Interviewer: One arginine on a strand of this target, a NIPSNAP family protein from an Oscillospiraceae bacterium, meets both a charged and a hydrophobic side chain of our nanobody.

The target sequence is: MMYEVRIYRAKEGKFDKICNRFSDGTLRIFEKLNIEVTDFWIDKNKGVLVYVCKFDDIADQAKKWGLFSGDPEWKDLKMKSEENGPLLESIESFNMERAPFFNSK

The starting nanobody is: QVQLQESGGGLVQPGGSLTLSCAASGYTEAIQNMGWFRQAPGKENEGVAAIDNVEDFETYADSVKGRFTISRDNAKDTVYLRMNSLKPEDTAIYYCASLKQLTLRPSSARYWGQGTQVTVSS

Predicted structure:
């Protein structure tokens, strides 16, 4: 069992667009491909969104991201959303495990 | 486990172009992010470009922005670095690497290729 946090920083003026891309399509594509998102947060003042995905292991992670990156619905969604330029200044990601000192409810 | 093999290096005149390729083999399911790094004689290894496997998000060192383009072909397990407007200071051994995270820091590399020489000289 492993987790991955992904941190997206929007370009100036693009935060609403990146949020809408997730709500209008990306989260549904994740559900279609069985990519489980356990947590999703935003800081609209700084233009940052953070989400956490859950995978069985590294092989499961690599397989599911390969399916996502090659998905025709995703390719079309990304192309349309970025027709006036990229939405993101940066993406950071980390593979993680649950902290043994904290039990979430 | 994972093997990375670069190709496409060579001698080119200033202002010229080259495209480097990096073919991955072995247990390629462990590869998430890919990057290109370079080491010039007497200099530290530095990140040039990186691409994630989720959104194909590209990041570049400031010294190459607008001149270099990283891309990937997942069907061939291959990553490319298209280098345009080459300068003498781009002369280096170029390494491809798989990365633990999307960054230009060499310490993020998990697997390294053997390198390919690029020489920009008149």
């Amino acid at each position: 069992m492993m987790y991955e946090v992904r941190i997206y920083r929007a370009k100036e003026g693009k935060f609403d667009k990146i949020c809408n891309r997730f709500s209008d399509g990306t989260l549904r594509i994740f559900e279609k491909l069985n990519i489980e998102v356990t947590d999703f947060w935003i800081d609209k003042n700084k233009g940052v969104l953070v989400y956490v995905c859950k995978f069985d292991d590294i092989a499961d992670q690599a397989k599911k991201w390969g399916l996502f990156s090659g998905d025709p619905e995703w390719k079309d969604l990304k192309m349309k959303s970025e027709e006036n330029g990229p939405l993101l200044e940066s993406i950071e990601s980390f593979n993680m495990e649950r902290a043994p000192f904290f039990n979430s409810k | 486990q994972v093997q990375l093999q670069e190709s496409g290096g060579g001698l080119v005149q200033p202002g010229g172009s080259l495209t480097l390729s990096c073919a991955a083999s072995g247990y390629t399911e462990a590869i998430q992010n890919m990057g290109w790094f370079r080491q010039a004689p007497g200099k530290e290894n530095e990140g040039v470009a990186a691409i994630d496997n989720v959104e194909d998000f590209e990041t570049y060192a400031d010294s190459v922005k607008g001149r270099f383009t990283i891309s990937r072909d997942n069907a061939k397990d291959t990553v490319y670095l298209r280098m345009n407007s080459l300068k003498p200071e781009d002369t280096a051994i170029y390494y491809c690497a798989s990365l633990k995270q999307l960054t230009l820091r060499p310490s993020s590399a998990r697997y390294w290729g053997q390198g390919t020489q690029v020489t920009v000289s008149s």

How do they fit together?

Designer: All structures and outcomes here are computed, with no measured affinity behind them. That arginine, Arg6, forms a salt bridge with Asp52 in the binder's CDR2 loop, while binder Val54 rests against it and target Trp65 and Phe68. Glu55 and Phe57 extend the CDR2 footprint. Elsewhere, binder Gln32 meets target Gln61, binder Gln101 meets target Phe94, and framework Asn74 hydrogen-bonds to target Ser69.

Interviewer: What happens with N53A/E55V?

Designer: Binder Asn53 has a backbone hydrogen bond with target Ser69. Binder Glu55 forms a salt bridge with target Arg21, hydrogen-bonds to Tyr8, lies against Tyr8 and Trp74, and has a backbone bond with Lys78. Predicted binding is about unchanged, so the start remains the running best. Ala53 only grazes Ser69, Val55 keeps Trp74, and binder Phe57 gains target Glu89. Packing may offset the lost polar bonds.

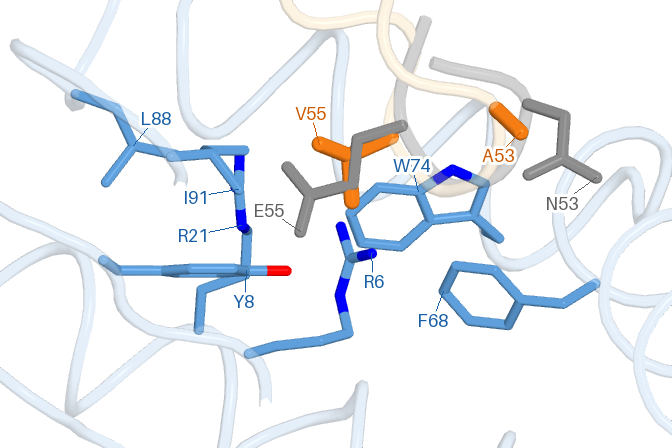
N53A/E55V, with old side chains gray, new ones orange, and target residues, including Tyr8, Arg21 and Trp74, blue. Here and below, any dashes link polar atoms that lie close in one sampled model; the text goes by what most predictions agree on, which may be fewer bonds.

Interviewer: And F57R?

Designer: Binder Phe57 lies across target Leu88, Ser90 and Ile91. Predicted binding is much weaker. No reliable pose emerges, but a charged, flexible chain probably suits that largely hydrophobic patch poorly.

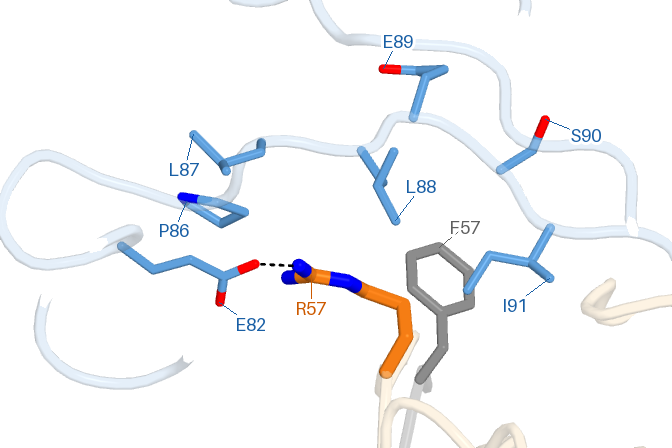
F57R beside target Leu88, Glu89, Ser90 and Ile91.

Interviewer: What about F57I/L102R?

Designer: This replaces the same ring along with CDR3 Leu102, which brushes target Ile91. The predicted loss is large. The binder cannot be placed with confidence, and neither substitution can be blamed alone.

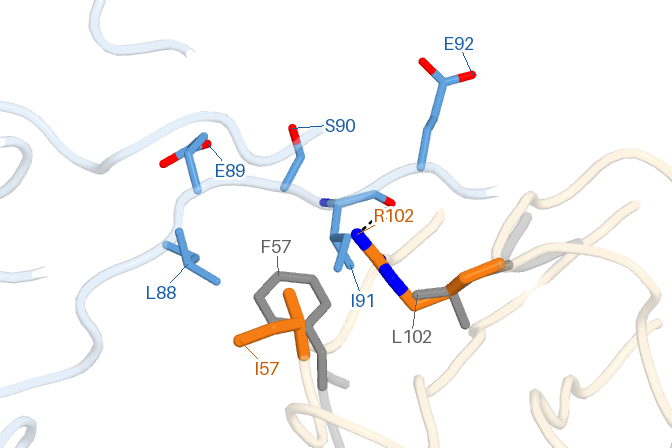
F57I/L102R with the target stretch from Leu88 to Glu92.

Interviewer: How does V54T fare?

Designer: Binder Val54 sits against target Arg6, Trp65 and Phe68, and the mutant's predicted binding is weaker. Thr54 keeps the aromatic contacts and hydrogen-bonds to Arg6, but the pose shifts, and binder Glu55 loses target Tyr8 and Arg21. The new hydroxyl may win its bond at a neighbour's expense.

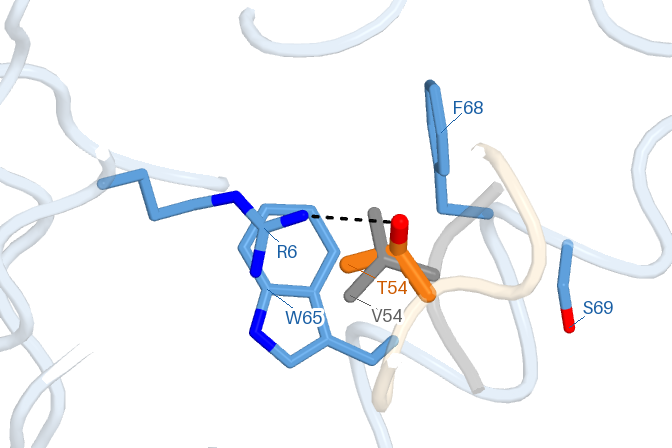
V54T among target Arg6, Trp65, Phe68 and Ser69.

Interviewer: What does E55R do?

Designer: It reverses the charge of the binder residue paired with target Arg21 and Tyr8. The result is a large predicted loss. There is no dependable pose to inspect, though repulsion from Arg21 is a plausible cause.

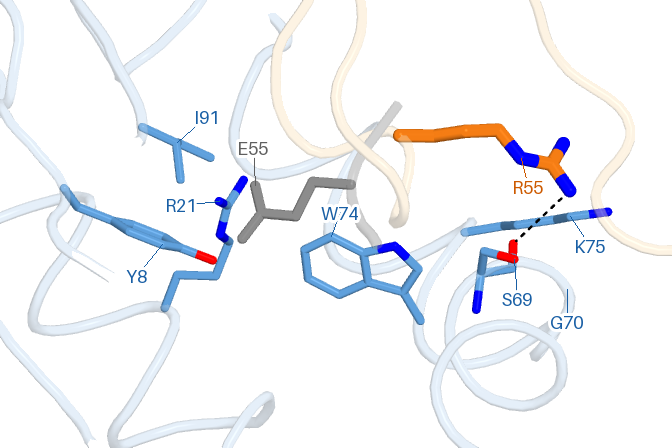
E55R near target Tyr8, Arg21 and Trp74.

Interviewer: And I31L/L102I?

Designer: Ile31 in CDR1 has no stable target contact, and binder Leu102 only skims target Ile91. Predicted binding is stronger, making this the running best. Leu31 still has no steady partner, but Ile102 settles against Ile91, and binder Phe57 adds target Glu89. Closer packing may be responsible, though the two substitutions are not separated.

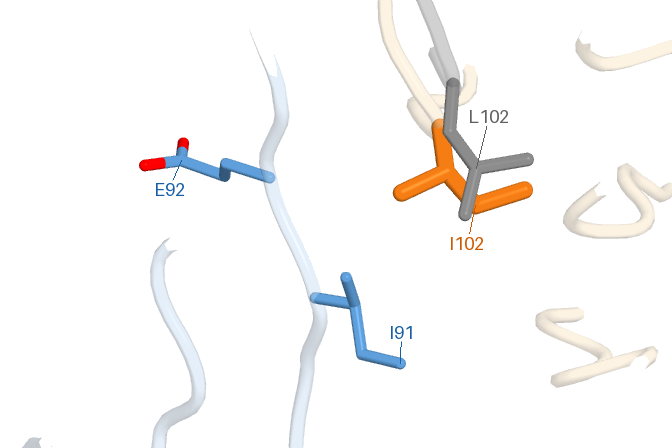
L102I beside target Ile91 and Glu92.

Interviewer: On that background, what about V54F/F57L?

Designer: Binder Val54 contacts target Arg6, Trp65 and Phe68, while binder Phe57 covers target Leu88 through Ile91. Predicted binding is far weaker. Phe54 additionally reaches target Ser69 and Trp74, but Leu57 keeps only Ser90 and Ile91. The pose moves, taking binder Glu55 out of its bond with target Tyr8 and close to the like charge of target Glu82. Redistributing bulk seems to unseat the loop.

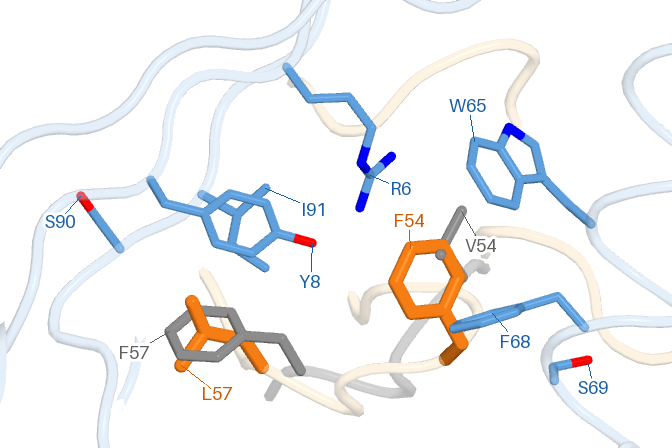
V54F/F57L with target Arg6, Trp65, Phe68, Ser90 and Ile91.

Interviewer: What comes of D56G?

Designer: Asp56 in CDR2 makes only glancing contact with target Lys78. This is a predicted gain, and Gly56 joins the running best. It forms a backbone hydrogen bond with Lys78, and binder Gln101 bonds to the backbone of target Ser93, although binder Gln32 loses a bond to target Gln61 and binder Ile102 eases off target Ile91. Glycine's backbone freedom may let the loop fit better.

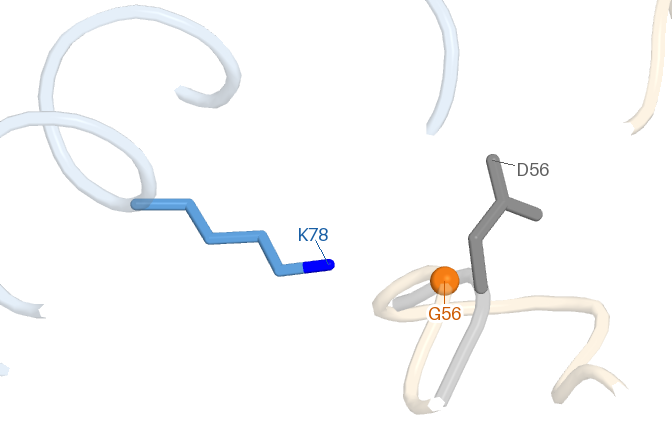
D56G next to target Lys78.

Interviewer: And G56W at the same spot?

Designer: It replaces the glycine bonded to target Lys78, and predicted binding is weaker. Trp56 merely brushes target Ser69. The Lys78 bond disappears, as do those from binder Asn74 to Ser69 and binder Gln101 to target Ser93. With both aspartate and tryptophan behind glycine, this position probably favors flexibility or minimal bulk.

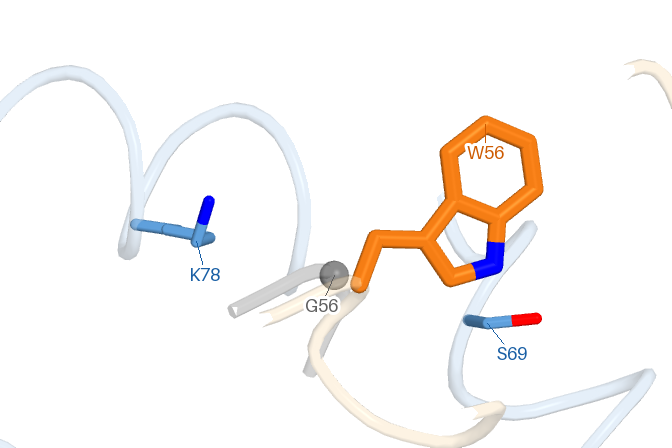
G56W with target Ser69 and Lys78.

Interviewer: How about T28P?

Designer: Thr28 in CDR1 has no lasting contact with the target. There is a large predicted loss. Pro28 rests on target Ala62, while binder Gln101 loses its bond to target Ser93. Proline may constrain the loop unfavorably, but the contacts hardly explain the size of the effect.

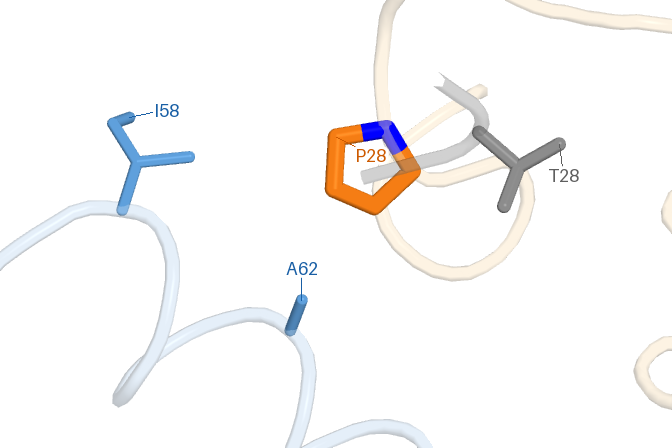
T28P near target Ile58 and Ala62.

Interviewer: What does K100R bring?

Designer: Lys100 in CDR3 just reaches target Ser93. Predicted binding is weaker with arginine, which finds no steady partner. Some contacts return elsewhere, but binder Asn74 and Gln101 lose their hydrogen bonds, and binder Glu29 leaves target Ala62. Since the charge is preserved, the cause may be an indirect effect of shape.

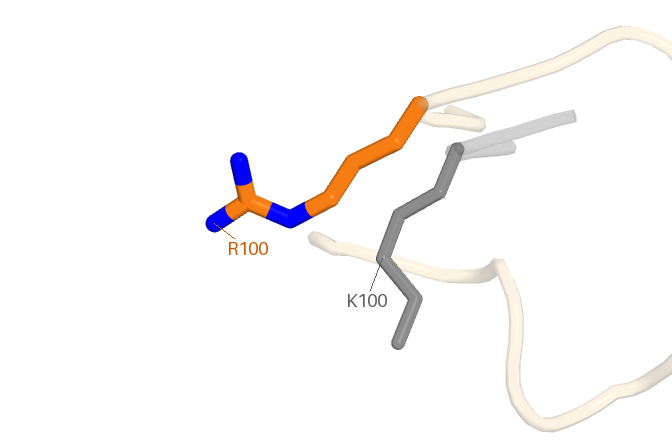
K100R, with no target residue close enough to be drawn.

Interviewer: And I102V?

Designer: In the running best, binder Ile102 touches target Ile91 only lightly. The mutant gives a predicted gain and is carried forward. Val102 touches Ile91 just as lightly, so the contacts do not explain the improvement.

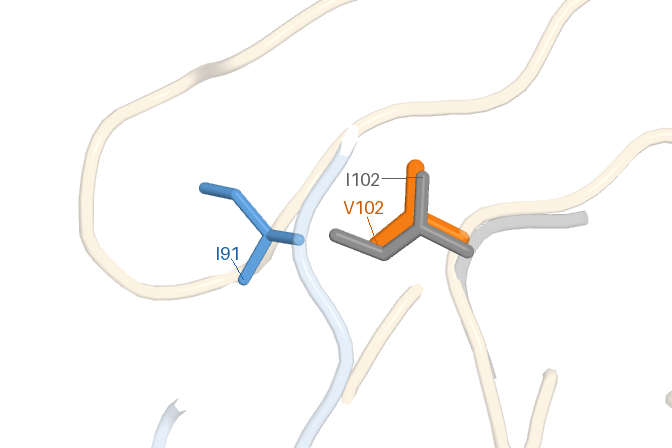
I102V beside target Ile91.

Interviewer: What happens with D52E?

Designer: Binder Asp52 holds the salt bridge to target Arg6. Predicted binding stays about level, and the running best keeps aspartate. Glu52 preserves the bridge, though binder Glu29 slips off target Ala62. The pairing apparently tolerates either length of acid.

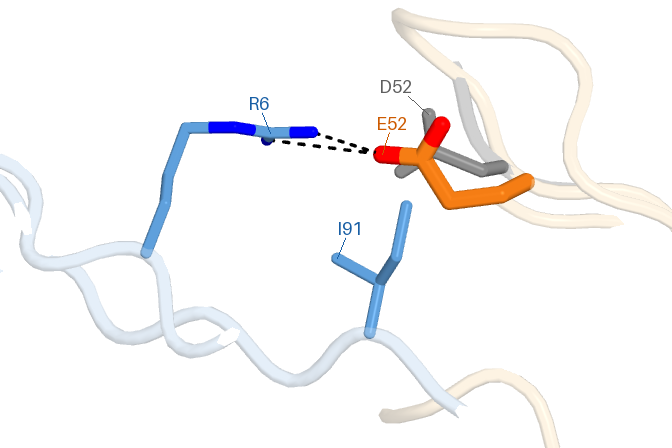
D52E with target Arg6 and Ile91.

Interviewer: How does A30P/N53A fare?

Designer: Ala30 in CDR1 has no steady partner, and binder Asn53 now only grazes target Arg6, Trp65 and Ser69. Predicted binding is much weaker. Pro30 meets target Ile58 and Gln61, Ala53 holds nothing, and binder Glu29 and Gln101 lose target Ala62 and Ser93, respectively. Proline is the likelier cause, since N53A appears in an earlier neutral pair, but this mutant cannot settle that.

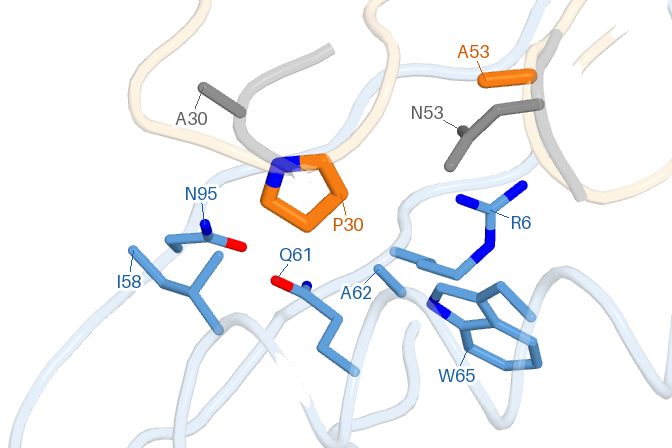
A30P/N53A with target Arg6, Ile58, Gln61 and Trp65.

Interviewer: What about E55L?

Designer: Binder Glu55 still pairs with target Arg21, bonds to Tyr8 and lies against Tyr8 and Trp74. The substitution brings a predicted loss. Leu55 nestles among target Tyr8, Phe68, Trp74 and Ile91, but that packing apparently fails to repay the polar bonds. Valine's neutral result alongside N53A cautions against calling the acid indispensable.

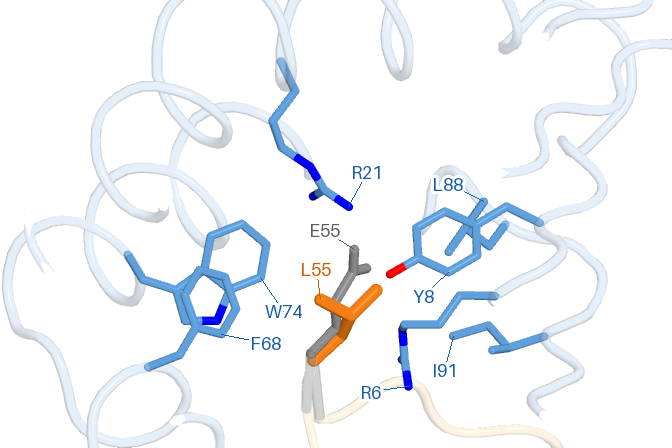
E55L among target Tyr8, Arg21, Phe68, Trp74 and Ile91.

Interviewer: And F57Y?

Designer: It adds a hydroxyl to the binder ring covering target Leu88 through Ile91. Predicted binding is far weaker. Tyr57 keeps Leu88 and Ile91 and bonds to the backbone of target Glu89, but no longer lies against Glu89 or Ser90. Binder Gln101 also loses its bond to target Ser93. Accommodating the hydroxyl may pull the ring from its seat.

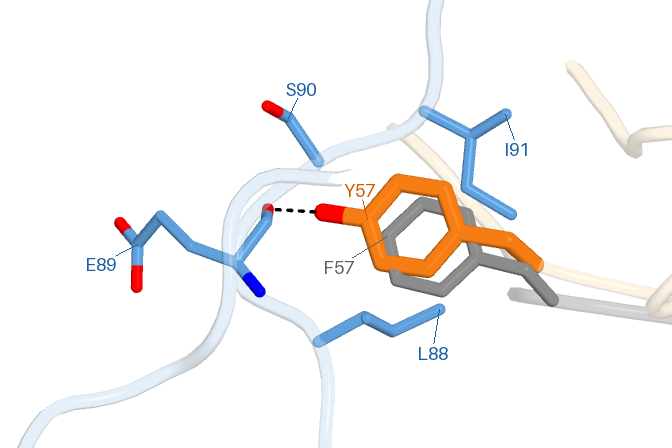
F57Y against target Leu88, Glu89, Ser90 and Ile91.

Interviewer: What does F57L do by itself?

Designer: It swaps the same ring, on the same patch, for an aliphatic chain, and predicted binding is weaker. Leu57 retains target Leu88, Ser90 and Ile91 but misses Glu89. Binder Glu55 approaches target Glu82, and the bond to target Ser93 goes. Leucine probably supplies the hydrophobicity without the ring's broad face.

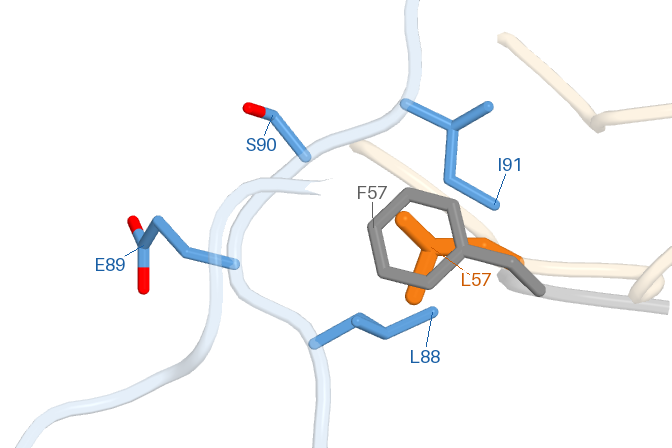
F57L beside target Leu88, Glu89, Ser90 and Ile91.

Interviewer: And A30P alone?

Designer: Binder Ala30 has no regular target contact. The predicted loss is large, so proline needs no help from N53A to do harm. Pro30 rests on target Ala62, which binder Glu29 leaves, and binder Gln101 again loses its bond to target Ser93. A stiffened CDR1 may disturb how the other loops sit.

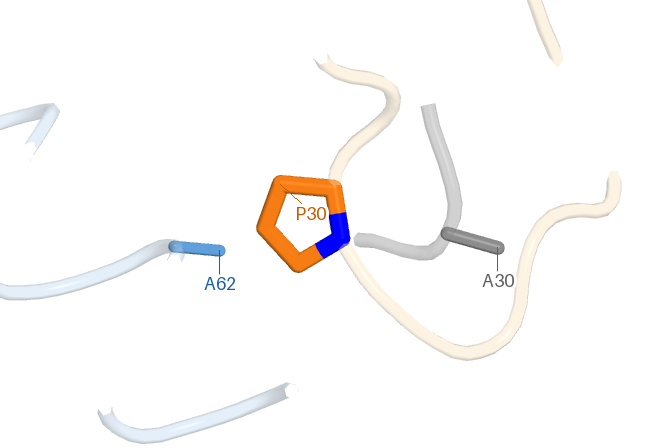
A30P near target Ala62, with the old binder laid onto the new pose.

Interviewer: Which design comes out best overall?

Designer: The one carrying I31L/D56G/L102V, whose predicted binding is much stronger than the start's and whose interface is confidently modelled.

Its sequence is: QVQLQESGGGLVQPGGSLTLSCAASGYTEALQNMGWFRQAPGKENEGVAAIDNVEGFETYADSVKGRFTISRDNAKDTVYLRMNSLKPEDTAIYYCASLKQVTLRPSSARYWGQGTQVTVSS

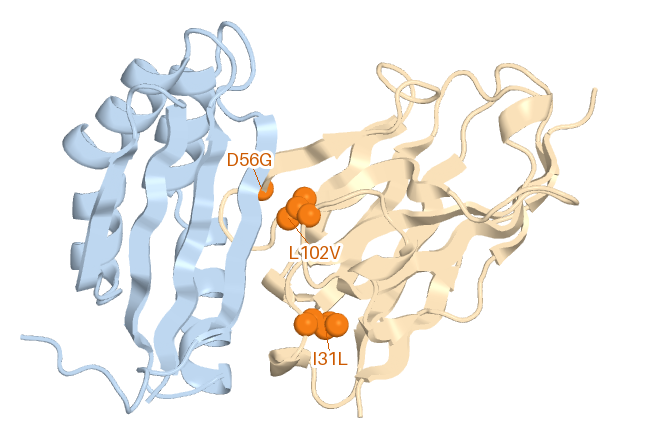
The whole final complex, with the target pale blue, the binder pale orange, and side chains that differ from the start as orange spheres.

Interviewer: So what does this target want from a binder?

Designer: The predictions favor an interface carried by CDR2. That means an acid of either length at binder position 52 for target Arg6, a compact hydrophobic valine at 54 against target Trp65 and Phe68, and glutamate at 55 for target Tyr8, Arg21 and Trp74. They prefer glycine at 56 and phenylalanine at 57, spread over target Leu88 through Ile91.

Around that core, binder Glu29 meets target Ala59 and Ala62, binder Asn74 bonds to target Ser69, and binder Gln101 engages target Glu92 and the Ser93 backbone. Lysine is preferred to arginine at binder position 100, and valine to isoleucine at 102.

In the binder, the predictions disfavor proline at 28 or 30, arginine at 55 or 57, tryptophan at 56, and hydroxyls at 54 or 57, even when these make a new hydrogen bond.